Mutations at the Interface of an Antibody Fv Modelled against an ATP-Dependent Carboligase

The target is an ATP-dependent carboligase from *Sinorhizobium*, and the sequence shown may be only one domain of it. The binder is an antibody Fv, a heavy variable domain (H:) paired with a light one (L:). Structures and outcomes alike are computed, not measured: each verdict on binding is a prediction that rests on a modelled interface. Numbering runs sequentially along each chain shown and follows no antibody numbering scheme.

Target sequence: MNKCKRRASFVILGFEPSIVPGTIGRLLLAARKGEGLGYVGGCGTGWTEDLSRELRQLLEGIATKTPAVDLKGRGPVFTEPLLVAEIAYSAWTEDGKLRHPSLKGIRERADDATIYELNSSAHIQRGHSVHVSRQRGRPTEEASGVTA

Starting design: VH: QVQLQQSDAELVKPGASVKISCKASGYTFFNYEIHWVKQKPEQGLEWIGYIEMNYGNTKYNEKFKGKATLTADKSSSTAYMQLNSLTSEDSAVYFCKMGILNYWGQGTTLTVSS VL: DIVMTQSQKFMSTSLGNRVSVTCKASQNINDKLAWFQQKPGQSPKTLIYSASNRYSGVPDRFTGSGSGTDFTLTINNVQSEDLAEYFCQQRNSLPYTFGGGTKLEIK

Co-folded model of the target and the binder:
């Protein structure tokens, strides 16, 4: 039985380079979590080689040393949280990551209302404390790079 | 590198119409907004509105409804702003820019002179 | 419409000094404020987004602060290339609106 894929929007946190020079291997993605962002995994498919090169050039133009979410690693190139990926995916893992994500489009982060929000109520099932991620990015209209 | 290239300066008579273009180059694969901003000499900036390149959806500052019409040609990555029924109050420099990303056109000077 | 007020139209300073440009909103805009720099004869460019976040490539001597209705752009160690006009803009509510601008002169 085939399952329908779900669609949602996520903030791009950055990328991991591919072994193919000038391309990306994975997009790093975040959802809204309270007033900030929460990491939801990476997306390693949904592009041609040409799109991968163009996307890397775009992302390198907004590279930052201060990740929007508290992520560690020397391999990723982190970016200003100013772009949104449209993602098709099959499910969520038990640890809150996207299962089988595929890139379907990219747009500017204009309106955060359309960005997937993690339901914090689902994480309180056993009296679990509210998860608080360190934040750099904020909802739409936080991006000061937008002018009329 | 994304670049926004605007059409040349215009000198026109009152009552005429003008169409200013804004061509994006460099990246053609994502859905971005083109915003338009008016700057009069020795005055501040006014936001006119925007258009979404992929779907043509627009938003206007109420002040410019009826004055400005925003259109887009997705295949050429070009946005247009038409200004109608020109008066001396429309003399200004007009900028296009992306919504959030820090890419601005060079500006198009419009002079409306009798 | 949300009115953005930059009460200082002109400011004059010397190289190496610290200056602060202020911007007041007529109602709460949370942190939905941007700062732009426009040098003579050039297009504006973004310095600060979401009140306090420096845009990629902006020198760290530029600092944005504030929330709600009161916002400040601070320029530390002013350089000759900082000769420009500085505008704030709110993006909390349509129509997006700009402050009147502050021209920085360097003696």
């Amino acid at each position: 039985m085939n399952k329908c894929k779900r669609r949602a929007s996520f903030v791009i946190l950055g990328f991991e380079p591919s072994i193919v020079p000038g391309t990306i291997g994975r997009l790093l993605l975040a959802a809204r979590k309270g007033e900030g962002l929460g990491y939801v995994g990476g997306c390693g498919t949904g592009w041609t080689e040409d799109l991968s090169r163009e996307l890397r050039q775009l992302l390198e133009g907004i590279a930052t040393k201060t990740p929007a979410v508290d992520l560690k690693g020397r391999g990723p190139v982190f970016t200003e949280p100013l772009l949104v990926a449209e993602i098709a995916y099959s499910a969520w893992t038990e640890d809150g990551k996207l299962r089988h994500p595929s890139l379907k489009g990219i747009r500017e982060r204009a309106d955060d209302a359309t960005i997937y929000e993690l339901n914090s109520s689902a994480h309180i099932q056993r009296g679990h404390s509210v998860h608080v991620s360190r934040q750099r990015g904020r909802p739409t209209e936080e991006a000061s790079g937008v002018t009329a | 590198q994304v670049q926004l290239q605007q059409s040349d300066a215009e000198l026109v008579k009152p009552g005429a119409s003008v169409k200013i273009s804004c061509k994006a180059s460099g990246y053609t694969f994502f859905n971005y907004e083109i915003h338009w901003v008016k700057q009069k000499p020795e005055q501040g900036l006014e936001w006119i509105g925007y258009i979404e390149m992929n779907y043509g959806n627009t938003k206007y500052n109420e002040k410019f409804k009826g004055k400005a019409t925003l259109t887009a040609d997705k295949s050429s990555s070009t946005a247009y702003m038409q200004l109608n029924s020109l008066t001396s109050e429309d003399s200004a420099v007009y900028f296009c820019k992306m919504g959030i990303l820090n890419y601005w056109g060079q500006g198009t000077t419009l002079t409306v002179s009798s | 419409d949300i009115v953005m007020t930059q009460s200082q139209k002109f400011m004059s300073t010397s190289l190496g000094n610290r200056v602060s440009v202020t911007c007041k909103a007529s109602q709460n805009i949370n942190d939905k404020l941007a700062w732009f720099q426009q040098k003579p004869g050039q297009s504006p460019k973004t310095l600060i987004y979401s009140a306090s976040n420096r845009y990629s490539g902006v020198p760290d001597r530029f600092t944005g602060s504030g929330s709600g209705t009161d916002f400040t752009l601070t320029i530390n160690n002013v350089q000759s290339e900082d000769l420009a006009e500085y505008f704030c803009q709110q993006r909390n509510s349509l129509p997006y609106t700009f402050g009147g601008g502050t021209k920085l002169e360097i003696k």

In the starting model, the heavy chain does most of the work. From CDR-H1, H:Y27, H:F29 and H:F30 lie against a target helix that presents L51, E54, L55, Q57 and L58. The backbones of H:N31 and H:E33 hydrogen-bond to the strand containing I106 and E108. From CDR-H3, H:I100 and H:L101 cover L82 and E108, and both hydrogen-bond to E108 through their backbones. The light chain adds a smaller patch: L:Y49 and L:Y55 meet L82, with L:Y49 also hydrogen-bonding to E80, while L:S56 sits by I62 and A63. Each design below changes one residue of the parent, the best-ranked design so far.

1. The first mutation is L:S56F, in CDR-L2, replacing a small hydroxyl-bearing residue with a large aromatic one. The design ranks far lower than the parent, which is kept. In the parent, S56 packs against the target's I62 and its side chain hydrogen-bonds to the backbone of A63. F56 makes only weak contact with A63, T64 and E80. The pose shifts, and across the interface H:F29 loses E54 and L55 while H:Y32 loses E108. Phenylalanine cannot replace the lost side-chain hydrogen bond, and its bulk probably disturbs the fit.

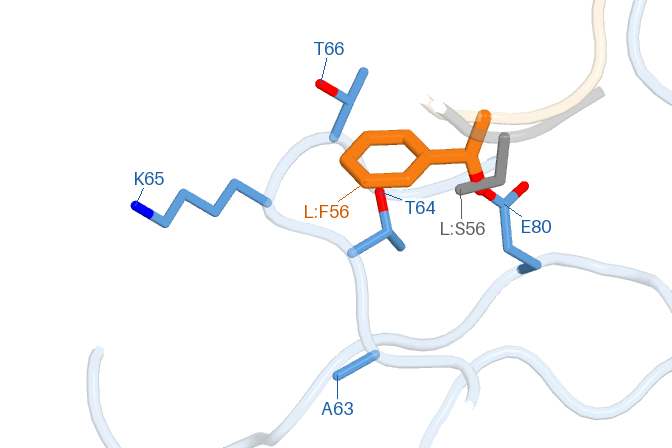
Close-up of L:S56F, with the old binder laid onto the new pose: old side chain gray, new one orange, and target residues A63, T64, K65, T66 and E80 blue. Dashes in these pictures mark polar contacts in a single prediction; some don't hold up in repeat predictions, and the text doesn't count them.

2. H:F29K places a long, positively charged side chain in CDR-H1, where the parent has an aromatic ring. It is predicted to bind worse, and the parent stands. F29 packs against L51, E54, L55 and L58 of the target helix; K29 keeps only E54, to which its backbone now also hydrogen-bonds. In the shifted pose, H:I100 and H:L101 lose their backbone hydrogen bonds to E108, and H:L101 also loses L83. The likely reason is that a charged side chain is a poor substitute for an aromatic one among three leucines, even with an acidic residue nearby.

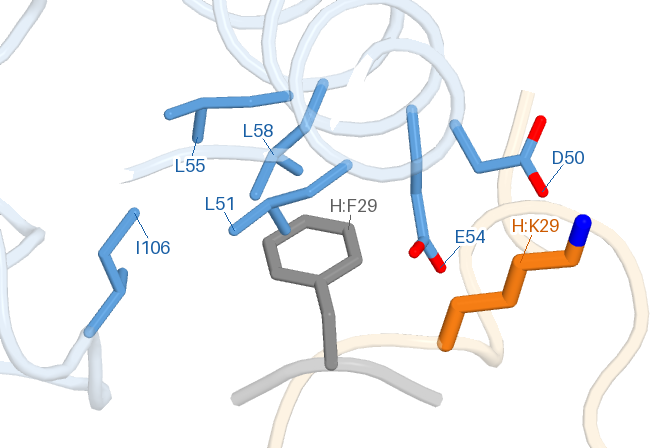
Close-up of H:F29K, showing target residues D50, L51, E54, L55, L58 and I106.

3. L:S56T returns to CDR-L2 and adds a single methyl group while keeping the hydroxyl. The mutation is computed to be favorable, and this design becomes the new parent. T56 retains both of the serine's interactions, the packing on I62 and the side-chain hydrogen bond to the backbone of A63. Its own backbone gains a hydrogen bond to E80 as the pose adjusts. Threonine plausibly suits this edge of the target because it is still small and still able to hydrogen-bond.

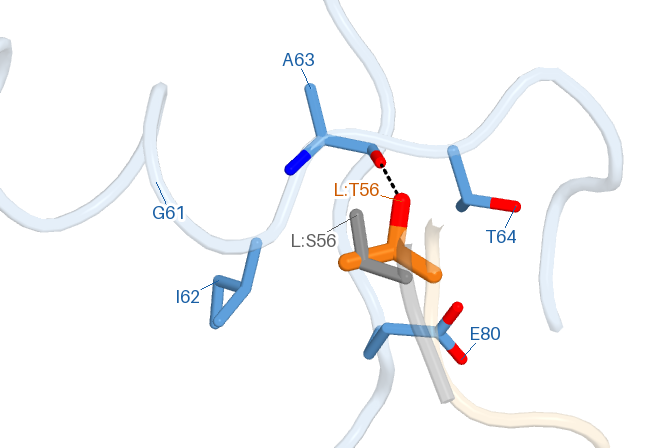
Close-up of L:S56T, showing target residues G61, I62, A63, T64 and E80.

4. L:Y49R changes a framework residue close to CDR-L2 from an aromatic side chain to a long, positively charged one. It is predicted to boost binding and is carried forward as the parent. Y49 hydrogen-bonds to the target's E80 and packs on E80 and L82; R49 is modelled packing on L82 alone. L:T56 also loses its packing on I62 as the pose shifts. The listed contacts therefore shrink and do not explain the gain. A positive charge near the acidic E80 may help, but the model shows no salt bridge between them here.

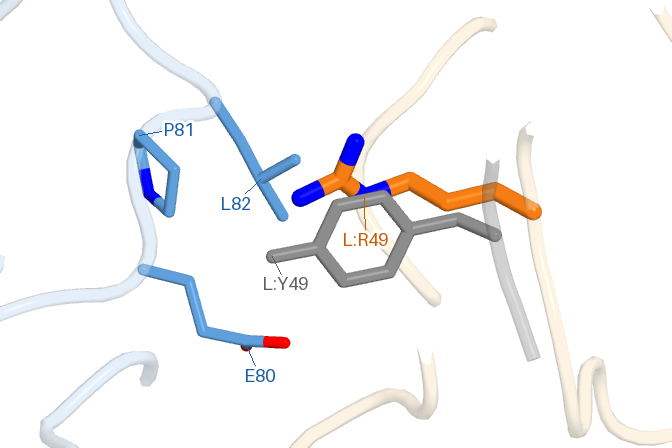
Close-up of L:Y49R, showing target residues E80, P81 and L82.

5. L:Y55H, in CDR-L2, exchanges a tyrosine for the smaller, more polar histidine. This design ranks lower, so the parent is unchanged. Y55 packs on the target's L82, whereas H55 only grazes L82 and E80. The pose shift brings some gains, since H:F30 reaches L83 and L:R49 forms a salt bridge with E80, but H:L101 no longer packs on E108. The smaller ring probably covers the leucine less well, and the new salt bridge does not make up for the change in the prediction.

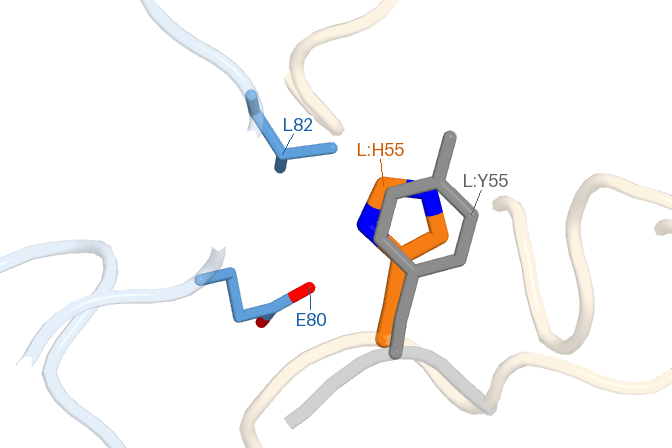
Close-up of L:Y55H, showing target residues E80 and L82.

6. With H:Y32N, a large aromatic residue of CDR-H1 gives way to a small polar one. The change is predicted to be harmful, and the parent remains in place. Both Y32 and N32 pack on the target's E108, so the direct contact survives in kind. The recorded loss is next door: the backbone of H:N31 no longer hydrogen-bonds to the backbone of E108. Asparagine offers much less surface than tyrosine, which may leave this stretch of the loop less well supported.

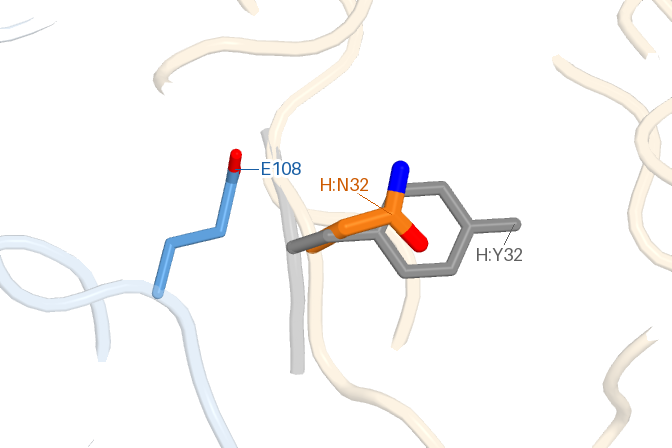
Close-up of H:Y32N, with the old binder laid onto the new pose, showing target residue E108.

7. H:N31F puts an aromatic side chain at the CDR-H1 position whose backbone pairs with the target strand. Binding is predicted to be far worse, and the parent is retained. N31 makes backbone-to-backbone hydrogen bonds with I106 and E108 and packs on R107. For F31 the model settles on no reliable placement, so its contacts cannot be read. The bulky side chain may be incompatible with the close approach of loop and strand, though without a trustworthy pose this is only a guess.

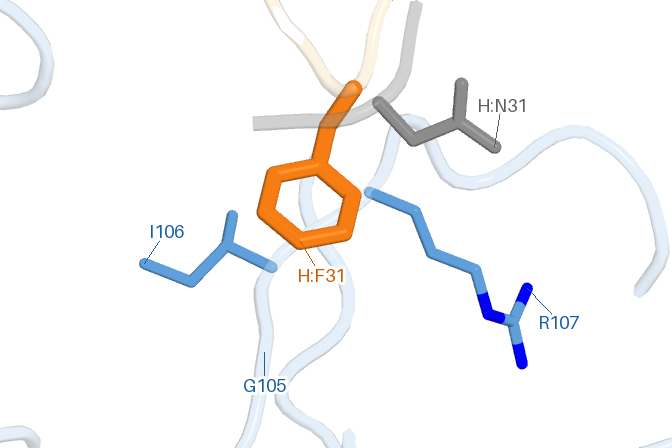
Close-up of H:N31F, with the variant laid onto the earlier design's pose, showing target residues G105, I106 and R107.

8. H:M98F, at the start of CDR-H3, swaps a flexible hydrophobic side chain for a rigid aromatic one. The design ranks below the parent, which is not replaced. M98 has only slight contact with the target's E108, while F98 packs on it. The shifted pose even gains a salt bridge between L:R91 and the target's D111. The contacts thus improve on paper while the prediction worsens, and they offer no explanation for the result.

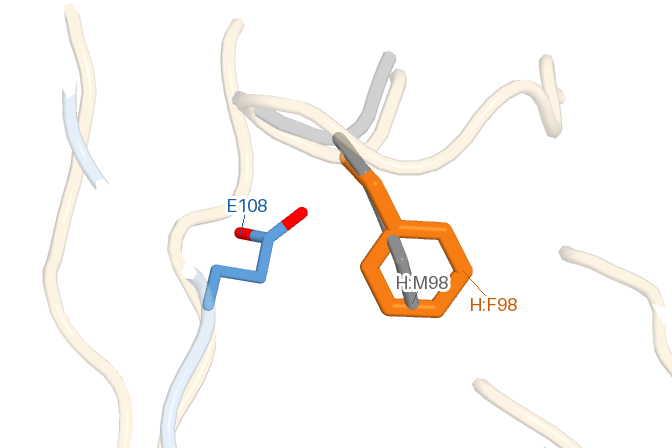
Close-up of H:M98F, showing target residue E108.

9. H:L101F enlarges a hydrophobic residue of CDR-H3 and makes it aromatic. It is computed to be strongly unfavorable, and the parent holds. L101 packs on L82, L83 and E108, with its backbone hydrogen-bonded to E108. F101 keeps L83 and turns to L58 and I62, but loses L82, E108 and that hydrogen bond. Other hydrogen bonds disappear too: those from the backbones of H:N31 and H:G99 to E108, and that from the side chain of L:T56 to A63. The larger ring probably does not fit the space that leucine fills.

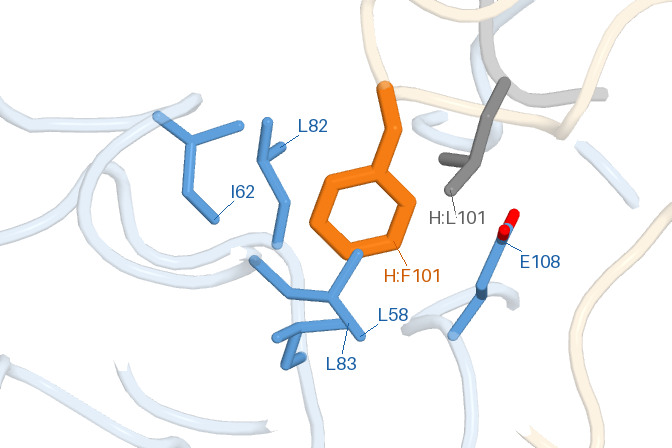
Close-up of H:L101F, showing target residues L58, I62, L82, L83 and E108.

10. L:T56S removes the methyl group introduced earlier in CDR-L2, now with L:R49 in place. The swap is predicted to be harmless, with a ranking about level with the parent, and it is not carried forward. T56 hydrogen-bonds to the backbone of A63 through its side chain and to E80 through both backbone and side chain, and it also packs on E80. S56 keeps the bond to A63 and the backbone bond to E80. Both residues are small and carry a hydroxyl, which probably explains why so little changes.

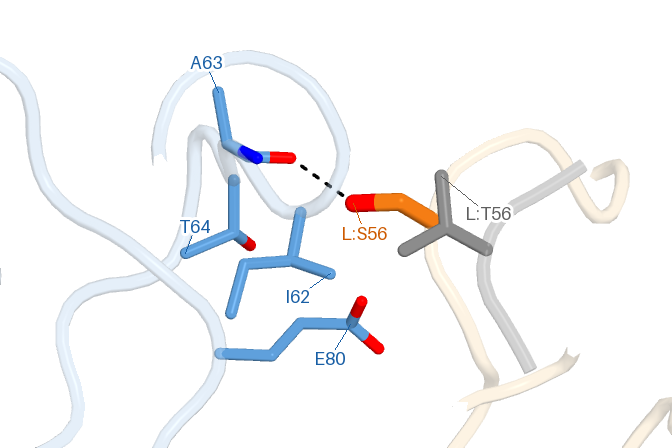
Close-up of L:T56S, showing target residues I62, A63, T64 and E80.

11. H:Y32E introduces a negative charge in CDR-H1, where the parent has tyrosine. Binding is predicted to diminish sharply, and the parent is kept. Y32 packs on the target's E108, but E32 has no steady contact with the target at all. H:N31 loses its backbone hydrogen bonds to both I106 and E108, and H:F30 loses L58. Repulsion between two acidic side chains, E32 and E108, is the probable cause.

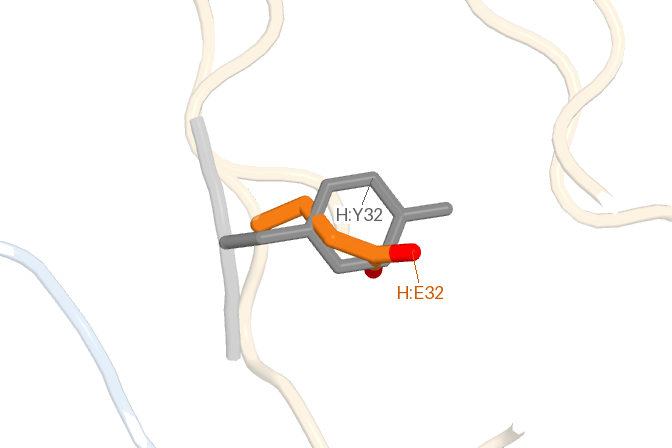
Close-up of H:Y32E, with the old binder laid onto the new pose; no target residue is close enough to be drawn.

12. L:R49L replaces the framework arginine with a shorter, uncharged, hydrophobic residue. The design ranks far lower, and arginine stays in the parent. R49 packs on the target's L82, while L49 has only faint contact with L82 and I62. Elsewhere H:Y27 loses L58, H:G99 loses its backbone hydrogen bond to E108, and H:L101 stops packing on E108. Leucine is probably too short to cover L82 as arginine does, despite being hydrophobic itself.

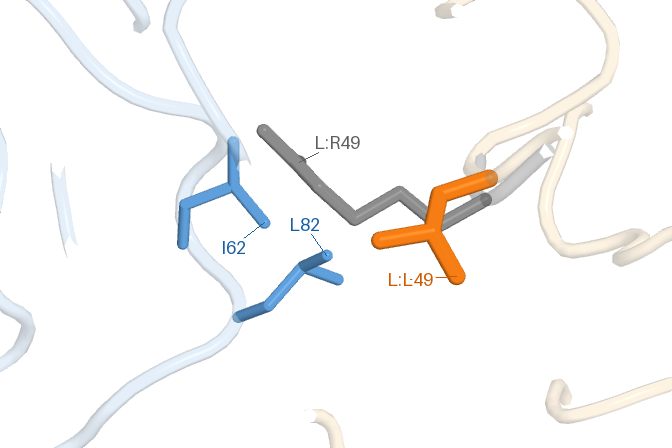
Close-up of L:R49L, with the old binder laid onto the new pose, showing target residues I62 and L82.

13. H:N31Y tests a second aromatic residue at this CDR-H1 position, this one with a hydroxyl. It is predicted to be very harmful, and the parent does not change. Y31 packs on G105, I106 and R107, a broader contact than N31 makes with R107 alone. It keeps the backbone pairing with I106 but loses the one with E108. The extra packing evidently does not compensate in the prediction, and the bulk of the side chain may be what disturbs the pairing.

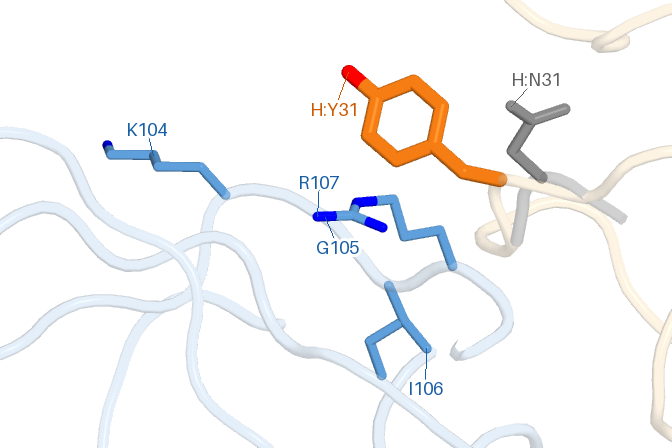
Close-up of H:N31Y, showing target residues K104, G105, I106 and R107.

14. H:I100T, in CDR-H3, trades a purely hydrophobic side chain for a smaller one with a hydroxyl. This design ranks higher than its parent and takes its place. I100 packs on L82, E108 and A110, and its backbone hydrogen-bonds to E108. T100 gives up A110 but keeps the rest, and its side chain adds a hydrogen bond to the backbone of R109. That new polar interaction is a reasonable explanation for the gain.

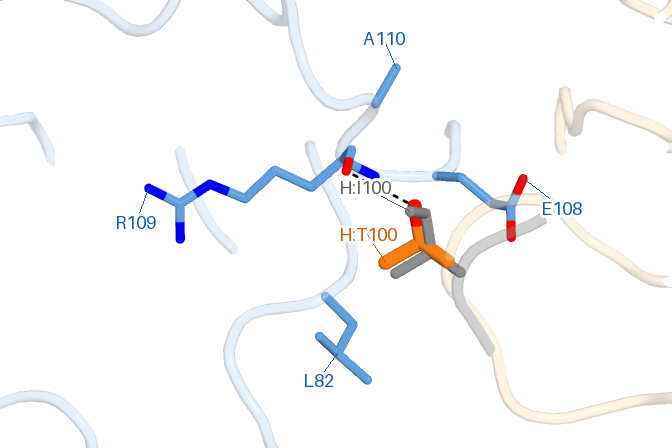
Close-up of H:I100T, showing target residues L82, E108, R109 and A110.

15. H:F30Y adds one hydroxyl group to an aromatic residue of CDR-H1. It is predicted to bind worse, and the parent is retained. F30 packs on L58, I106 and E108, while Y30 keeps the first two and loses E108. The added hydroxyl makes no hydrogen bond to the target in the model, so its polarity probably brings a cost without a return.

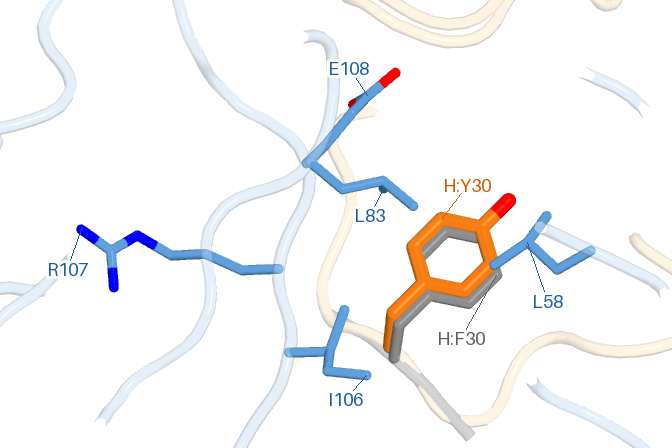
Close-up of H:F30Y, showing target residues L58, L83, I106, R107 and E108.

The best design overall is therefore the one that carries L:S56T, L:Y49R and H:I100T together. It is predicted to rank far better than the starting design.

Final design: VH: QVQLQQSDAELVKPGASVKISCKASGYTFFNYEIHWVKQKPEQGLEWIGYIEMNYGNTKYNEKFKGKATLTADKSSSTAYMQLNSLTSEDSAVYFCKMGTLNYWGQGTTLTVSS VL: DIVMTQSQKFMSTSLGNRVSVTCKASQNINDKLAWFQQKPGQSPKTLIRSASNRYTGVPDRFTGSGSGTDFTLTINNVQSEDLAEYFCQQRNSLPYTFGGGTKLEIK

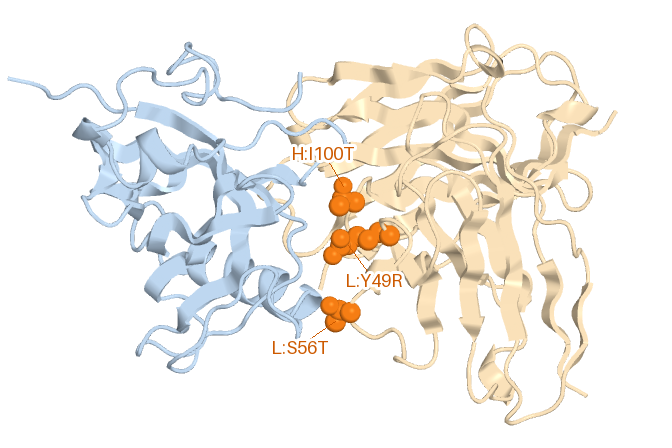
The whole final complex, with the target pale blue, the binder pale orange, and the side chains that differ from the starting design shown as orange spheres.

Taken together, the predictions favor a binder that meets this target with a hydrophobic, aromatic CDR-H1 and a compact CDR-H3. At H:29 they favor phenylalanine over lysine against L51, L55 and L58, and at H:30 phenylalanine over tyrosine. H:31 should stay small, since both aromatic replacements fare far worse beside the strand from I106 to E108. At H:32 tyrosine is preferred: asparagine is worse, and a negative charge facing E108 is worse still. H:101 favors leucine over the larger phenylalanine, and H:100 favors threonine, which can hydrogen-bond to the backbone of R109. H:98 is better left as methionine, for reasons the contacts do not reveal.

On the light chain, L:55 favors tyrosine over histidine on L82. L:49 favors arginine over both tyrosine and leucine, although the contacts only partly show why. L:56 wants a small residue with a hydroxyl: phenylalanine is far worse, while threonine's edge over serine appears in one background and vanishes in the other. The things to avoid are bulk at H:31, H:101 and L:56, and acidic side chains facing E108. A longer contact list is also no guarantee of a better prediction, as H:M98F and H:N31Y both show.